# A nanobody on the helical face of aspartate racemase

A leucine near the end of a helix marks this site on an Actinomycetaceae aspartate racemase, and the starting nanobody meets it with both CDR1 and framework side chains. Nothing here is measured: the structures are computed and every binding outcome is a prediction.

Target sequence: MAGNVFVQKISGIGTRFQGGTAMNRTVGVLGGLGPLATVYFLKTVVDFTQAQSDQDNVDLIITQHSSTPDRTAALLDGGESPAPIMAADARKLQDAGAEFLVIPCNTATNFLQAVVEAVDIEVVNIVTETVAEIGRKNAGGIKRVAIMATEGTIASEIYQETLQLAGYEALVPSAQLQKEISGIIYGYVKAGQPVSRELFFGIINKLRQNEADAVICGCTELSVVYKDLQITDPTIVDSLATLARLTVIKAGKQLRPGL

Starting nanobody: QVQLQESGGGLVQAGGSLRLSCAASGSISGGGVSGWYRQAPGKEREFVAAIIGPTVTNYADSVKGRFTISRDNAKNTVYLQMNSLKPEDTAVYYCAVLELGYIIKVYWGQGTQVTVSS

Structure prediction before any mutation:
Amino acid sequence: MAGNVFVQKISGIGTRFQGGTAMNRTVGVLGGLGPLATVYFLKTVVDFTQAQSDQDNVDLIITQHSSTPDRTAALLDGGESPAPIMAADARKLQDAGAEFLVIPCNTATNFLQAVVEAVDIEVVNIVTETVAEIGRKNAGGIKRVAIMATEGTIASEIYQETLQLAGYEALVPSAQLQKEISGIIYGYVKAGQPVSRELFFGIINKLRQNEADAVICGCTELSVVYKDLQITDPTIVDSLATLARLTVIKAGKQLRPGL
Amino acid sequence: QVQLQESGGGLVQAGGSLRLSCAASGSISGGGVSGWYRQAPGKEREFVAAIIGPTVTNYADSVKGRFTISRDNAKNTVYLQMNSLKPEDTAVYYCAVLELGYIIKVYWGQGTQVTVSS
């Protein structure tokens, strides 16, 4: 017997094997930007995959290049650019057999052109896809979108410009509300402390009182909270979860129902 | 550096159709946002349609079902198919493209006039 294939000639019955092709694509993950975000991304890809066996899961090739220069420092403080290292890592991933690339970091999107220019394969834009997710998850009625992120991400304007061009009004939190958001990021998540549902939704409710119809979690520490609290509200749109969902789909694997 | 040139505007009877094109004269990375906006005399510029990344579209309520945005990445061109045109669609139509790279830059076209007569 052939060891790895049923050699059967039952023609005409069932079309399960259409020339032996399934649309399975190996994903390259440009990771380490930061390393915790990459771990959460990988876990989320597994969690979102409808799998009955290990083989139903996404094939990934991953860099965890934690020493890549800081993205915020490069944008705001005259720091060394991460772009050359990101481009080199993208080429390594392509050479290793990746068929498309994902980058689980919002701030890294500011350097996306260098990655796109370095490879011939598709590179997914987390910011663009997060903005697209607003419309996918909601049946209209979303006009005003608040951005929950670090001060660095707000200053880069990457979400504001993307939202506005996509037909949304971008809402930047007040200085006072931004301090509360930074408190969650630095005082809780980075300090290894859990964030209660009350604390997180306290901020969401203030944004809603300021007429936000939807809220983007545009920072990896906020994506940690989003995942830990098991949020399913379609008007709270998480960037890392969005990227994970698209990774499962683009890899040709089955998404769990309701995602 | 990107320059955008709209074409396809003109005068059309109510109920008619037009197809606007927006040709880019520079390199554009795929996966950004491309959109169409319009400004009627005496009014603020308003959103018409966007294509976000490779496949997702958004439309203003006033044009949904009548207008279709599309993009041909090989030709660096964004299109707006406008069907069932109404006098209220009369405006200067602008295309815009968001380029995400080392700097965030929105590029705007010069605009093309669409006039819908009753």

That leucine is the target's Leu165. Numbering runs sequentially along each chain, without an antibody scheme. Replacements are always in the binder, and each variant is built on the running best, initially the starting nanobody.

## CDR2 and the helix end at Ala166

The first variant has arginine in place of both Val56 and Asn58, and leucine in place of Tyr102. Val56 rests on the target's Ala132, Asn58 hydrogen-bonds to its Ala166 backbone, and Tyr102 lies against its Phe111. In the prediction, this behaves as a binder equivalent to the running best. Arg58 adds hydrogen bonds to the target's Ile142, Gly167 and Tyr168, so extra contacts need not mean a gain.

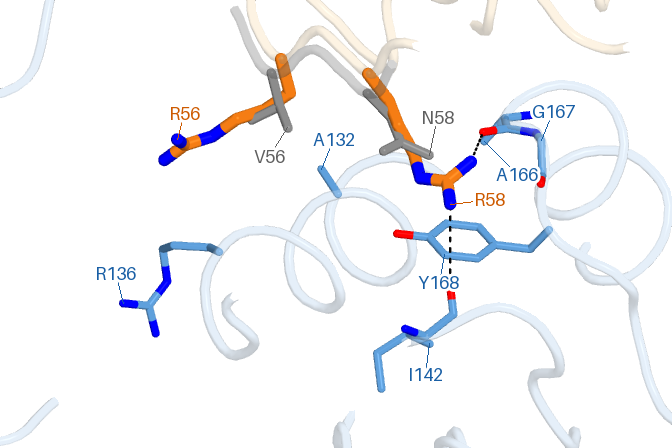
Arginine in place of Val56 and Asn58 near the target's Ala132, Arg136 and Ala166, with old side chains gray, new ones orange and target residues blue. Dashes in these pictures mark polar contacts in a single prediction; only those that persist from model to model count as bonds in the text.

Next come leucine in place of Ile52, tryptophan in place of Asn58 and asparagine in place of Ala96. Ile52 contacts the target's Thr128, Ala132 and Ala166, Asn58 has its backbone bond, and Ala96 grazes Leu165. Provided these are present, the binder's hold is predicted to loosen drastically. No reliable pose emerges. Crowding by tryptophan is plausible, but no replacement is isolated.

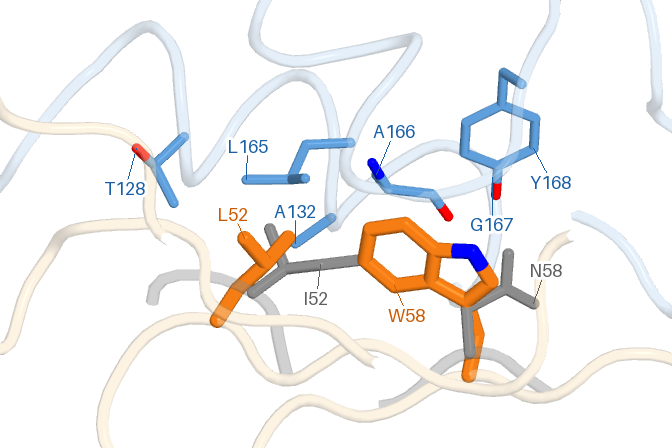
Leucine in place of Ile52 and tryptophan in place of Asn58, overlaid on the earlier pose near the target's Thr128, Ala132 and Ala166.

## CDR3 and the CDR2 edge

With alanine in place of Leu98, which leans on the target's Glu161 and Thr162, predicted binding comes out about equal to the running best. Ala98 only brushes Leu165, suggesting that bulk here contributes little.

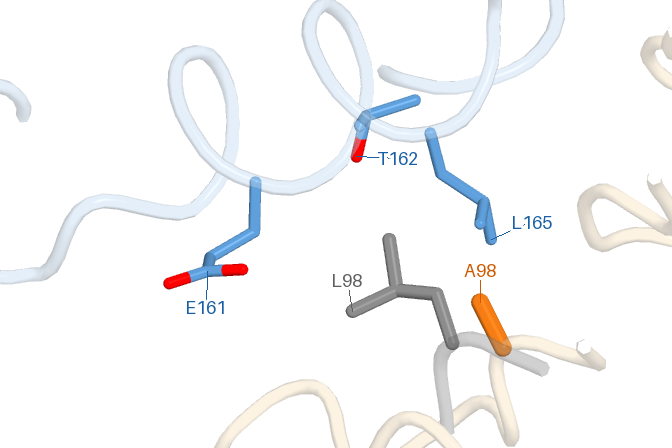
Alanine in place of Leu98, beside the target's Glu161, Thr162 and Leu165.

Leu100 only skims the target around Thr109, Thr128 and Thr162. Phenylalanine in place of Leu100 probably improves binding, going by the model, and this becomes the running best. The ring settles against the target's Thr109, Val127 and Ile158, apparently filling a loosely occupied hydrophobic hollow. The binder's Tyr102 also gains a hydrogen bond to the target's Glu117.

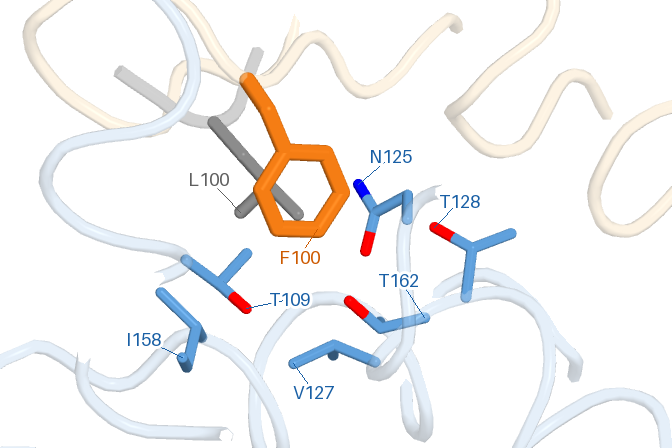
Phenylalanine in place of Leu100, among the target's Thr109, Val127 and Ile158.

Val56 now touches the target's Ala132 and Arg136. The computed outcome for threonine in place of Val56, against the running best, is a wash. The similarly shaped threonine keeps the Ala132 contact, and this edge seems to tolerate a hydroxyl.

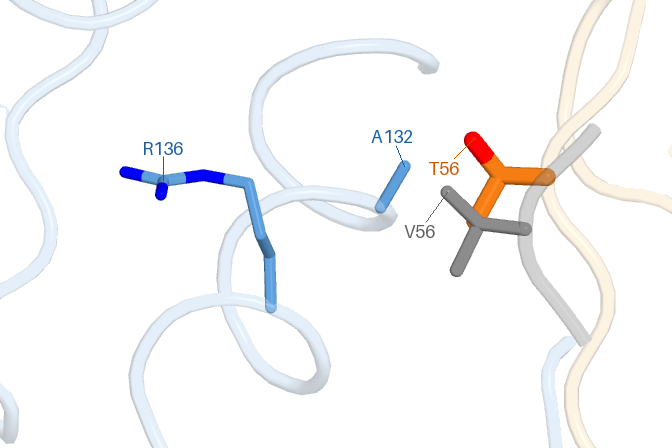
Threonine in place of Val56, near the target's Ala132 and Arg136.

Another variant has lysine in place of both Gly53 and Phe100, and glutamine in place of Tyr102. Gly53 hardly reaches the target's Thr128, Phe100 fills the hollow, and Tyr102 meets its Gln113 and Glu117. It behaves as a severely compromised binder in the prediction, with no dependable pose. Burying a charge at 100 is a likely cost, though the other replacements may contribute.

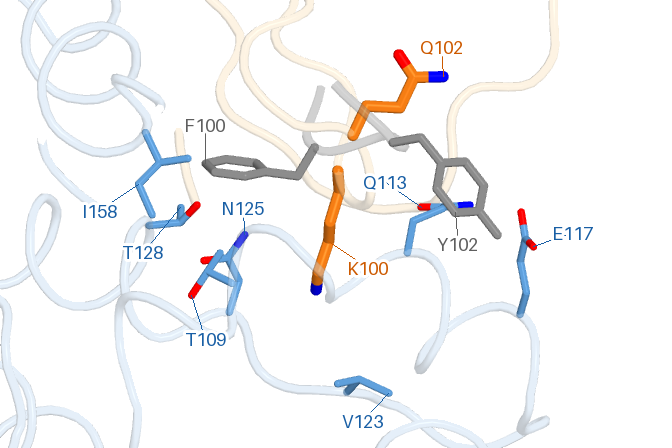
Lysine in place of Phe100 and glutamine in place of Tyr102, overlaid on the earlier pose near the target's Thr109, Glu117 and Ile158.

## CDR1 and the neighbouring loops

Gly30 has no lasting target contact. Provided arginine sits in place of Gly30, the binder's grip is expected to hold. Arginine finds no steady partner either, and presumably stays in solvent.

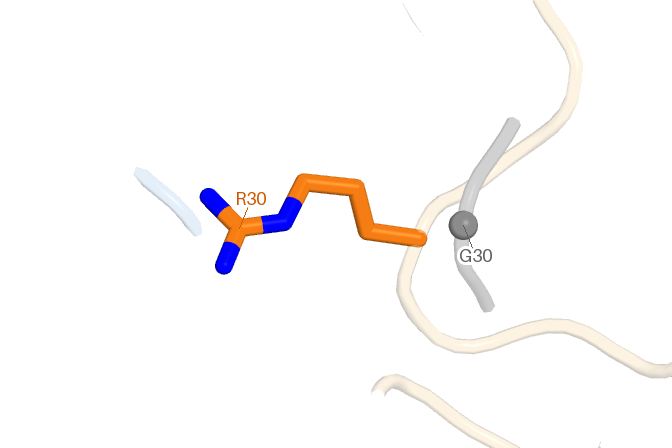
Arginine in place of Gly30, with no target residue close enough to draw.

With valine in place of Ile104, which lies on the target's Ile158 and Glu161, modelled binding is about level with the running best. Valine retains both partners, so the extra carbon looks dispensable.

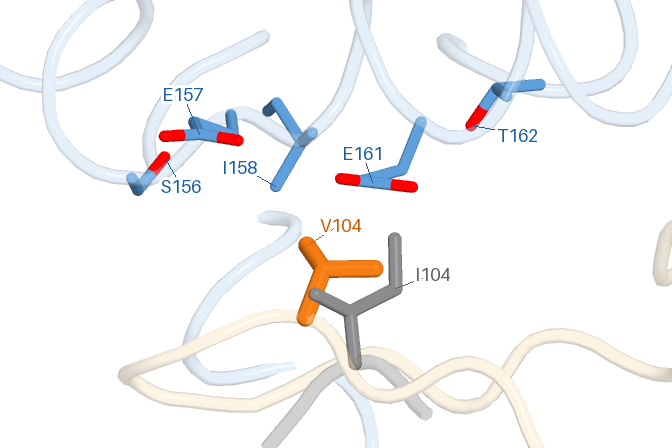
Valine in place of Ile104, beside the target's Ile158 and Glu161.

Now take asparagine in place of Gly31, methionine in place of Ala96 and leucine in place of Gly101. The Gly31 backbone bonds to the target's Asn125 and Thr128, Ala96 contacts Leu165, and Gly101 grazes Gln113. Together they probably impair binding, according to the model. Asn31 adds a bond to the target's Val123 backbone, while the binder's Tyr37 trades its backbone partner from Leu165 to Gln164. The larger residues at 96 and 101 may disturb the fit, but neither is tested alone.

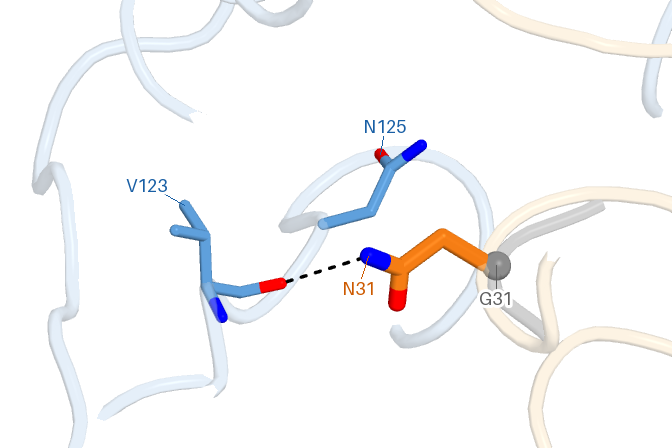
Asparagine in place of Gly31, near the target's Val123 and Asn125.

Asparagine in place of Gly31 returns, with threonine in place of Gly53 and leucine in place of Phe100. The old residues provide, respectively, those backbone bonds, a faint touch on the target's Thr128, and the ring in the hollow. The predicted outcome is a gain, making this the running best. Asn31 hydrogen-bonds to the target's Gln113 and keeps the backbone bond to Asn125, Thr53 meets Thr128 and Glu129, and Leu100 now reaches Leu112 and Ile158. Side chains where glycines stood may improve the fit, although their separate contributions are unknown.

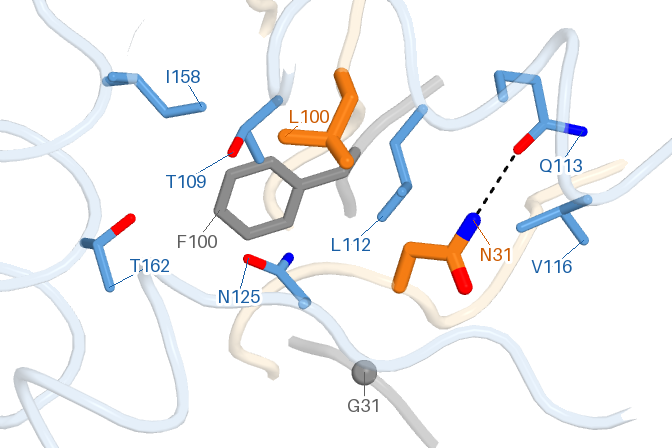
Leucine in place of Phe100 and asparagine in place of Gly31, near the target's Leu112, Gln113, Asn125 and Ile158.

## Along the Ala132, Glu161 and Gln113 helices

The next variant puts threonine in place of Ile52, isoleucine in place of Val56 and asparagine in place of Leu98. Ile52 spans the target's Thr128, Val131, Ala132 and Ala166, Val56 touches Ala132, and Leu98 contacts Glu161 and Leu165. It behaves as a much poorer binder in the model. The pose shifts, Thr52 and Ile56 make only glancing contact, and the binder's Asn31 loses its hydrogen bonds. Lost hydrophobic packing at 52 is a reasonable but unproven explanation.

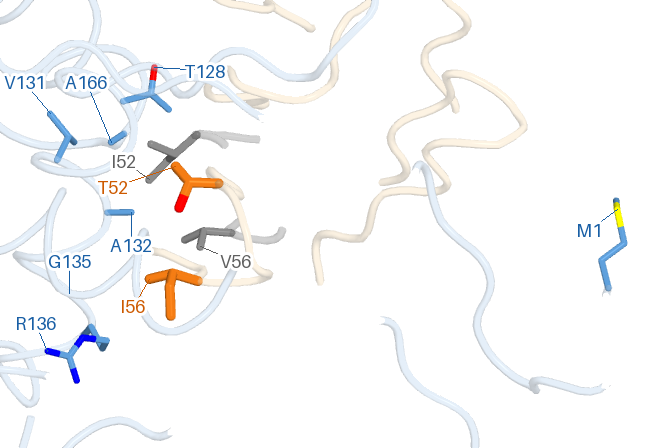
Threonine in place of Ile52 and isoleucine in place of Val56, near the target's Thr128, Val131 and Ala132.

Thr57 makes no steady target contact. Provided proline stands in place of Thr57, the hold is predicted to loosen. Proline makes none either, but the binder's Asn31 loses its bond to the target's Gln113. Proline restricts the backbone and removes an amide hydrogen, which may distort the strand carrying the binder's Asn58.

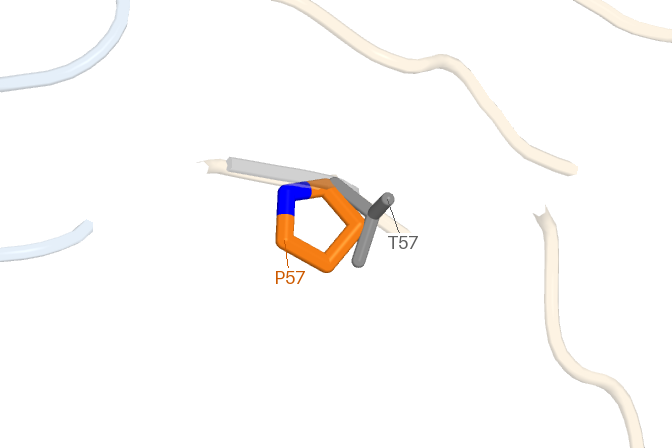
Proline in place of Thr57, with no target residue close enough to draw.

With aspartate in place of Leu98, which contacts the target's Glu161 and Leu165, predicted binding comes out weaker than for the running best. Asp98 keeps only Leu165. Since alanine is tolerated earlier, the likely problem is a negative charge beside Glu161 rather than lost bulk.

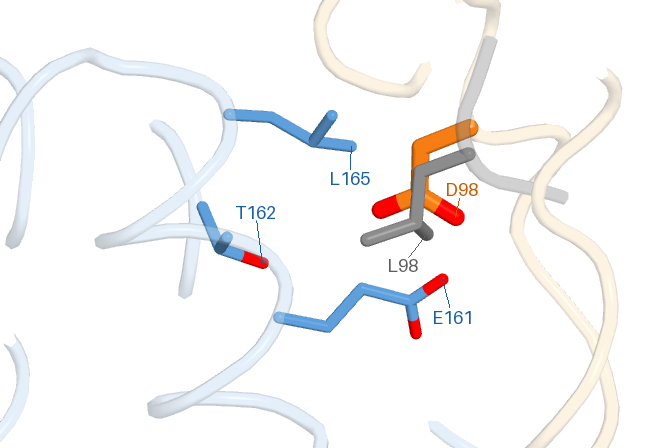
Aspartate in place of Leu98, beside the target's Glu161, Thr162 and Leu165.

Leu100 lies against the target's Leu112 and Ile158. Valine in place of Leu100 probably makes no difference to computed binding. It keeps both partners, so a smaller hydrophobe seems sufficient in this background.

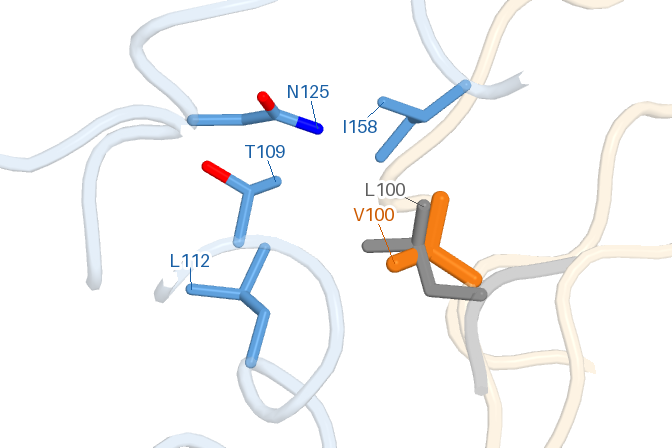
Valine in place of Leu100, near the target's Leu112 and Ile158.

Asn58 still bonds to the target's Ala166 backbone. For tyrosine in place of Asn58, the predicted outcome is a large loss, and the model finds no trustworthy pose. Given the earlier tryptophan and arginine variants, this spot seems to accept a flexible hydrogen-bond donor but not a rigid aromatic ring.

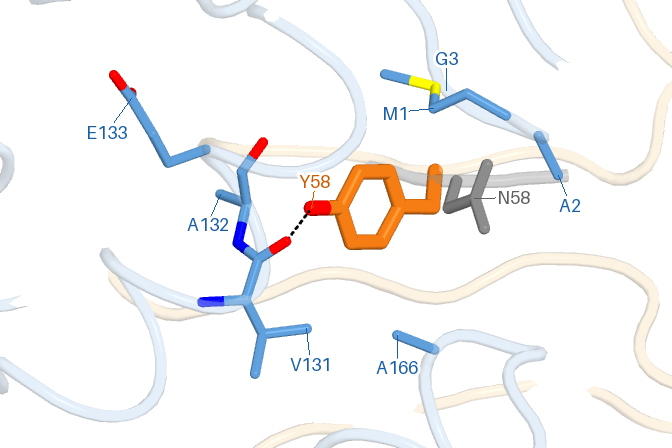
Tyrosine in place of Asn58, shown with the target's Val131, Ala132 and Ala166.

Ser29 hydrogen-bonds to the target's Gln113. The variant with glutamine in place of Ser29 behaves as a match for the running best in the prediction. Gln29 simply rests against Gln113, suggesting that the bond is expendable.

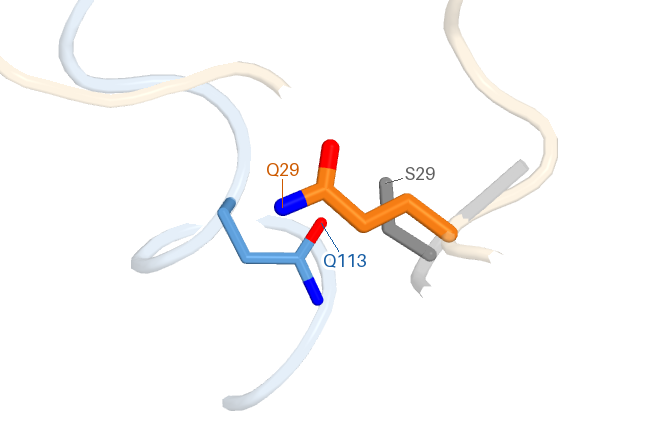
Glutamine in place of Ser29, beside the target's Gln113.

## The whole interface

The overall best differs from the start only by asparagine in place of Gly31 and threonine in place of Gly53, with position 100 back at leucine. Its interface is confidently modelled, and its predicted binding is far better than the start's.

Final nanobody: QVQLQESGGGLVQAGGSLRLSCAASGSISGNGVSGWYRQAPGKEREFVAAIITPTVTNYADSVKGRFTISRDNAKNTVYLQMNSLKPEDTAVYYCAVLELGYIIKVYWGQGTQVTVSS

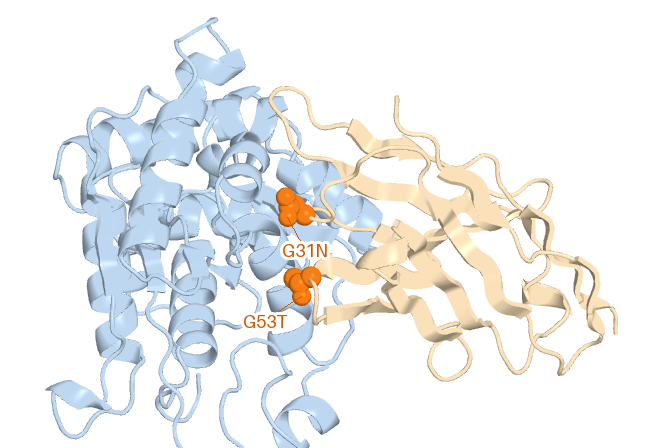
The final complex, with the target pale blue, the binder pale orange and side chains that differ from the start as orange spheres.

The predictions favor a hydrophobic core with well-placed hydrogen bonds. The binder's Val33, Tyr37, Val106 and Trp108 surround the target's Leu165, with Phe47 and Ala50 over its Ala166. Keep isoleucine at binder position 52 against the target's Val131 and Ala132, a hydrophobe at 100 beside its Ile158, and a donor such as asparagine at 58 for its Ala166 backbone. The binder's Asn31 and Thr53 are favored as a pair, reaching the target's Gln113 and Thr128.

Binder positions 29, 30, 56 and 104 tolerate the single replacements tried, and 98 can shrink to alanine. The predictions argue against aromatics at 58, aspartate at 98 and proline at 57. On weaker evidence from combined replacements, they also discourage changing 52, enlarging 96 or 101, and placing a charge at 100.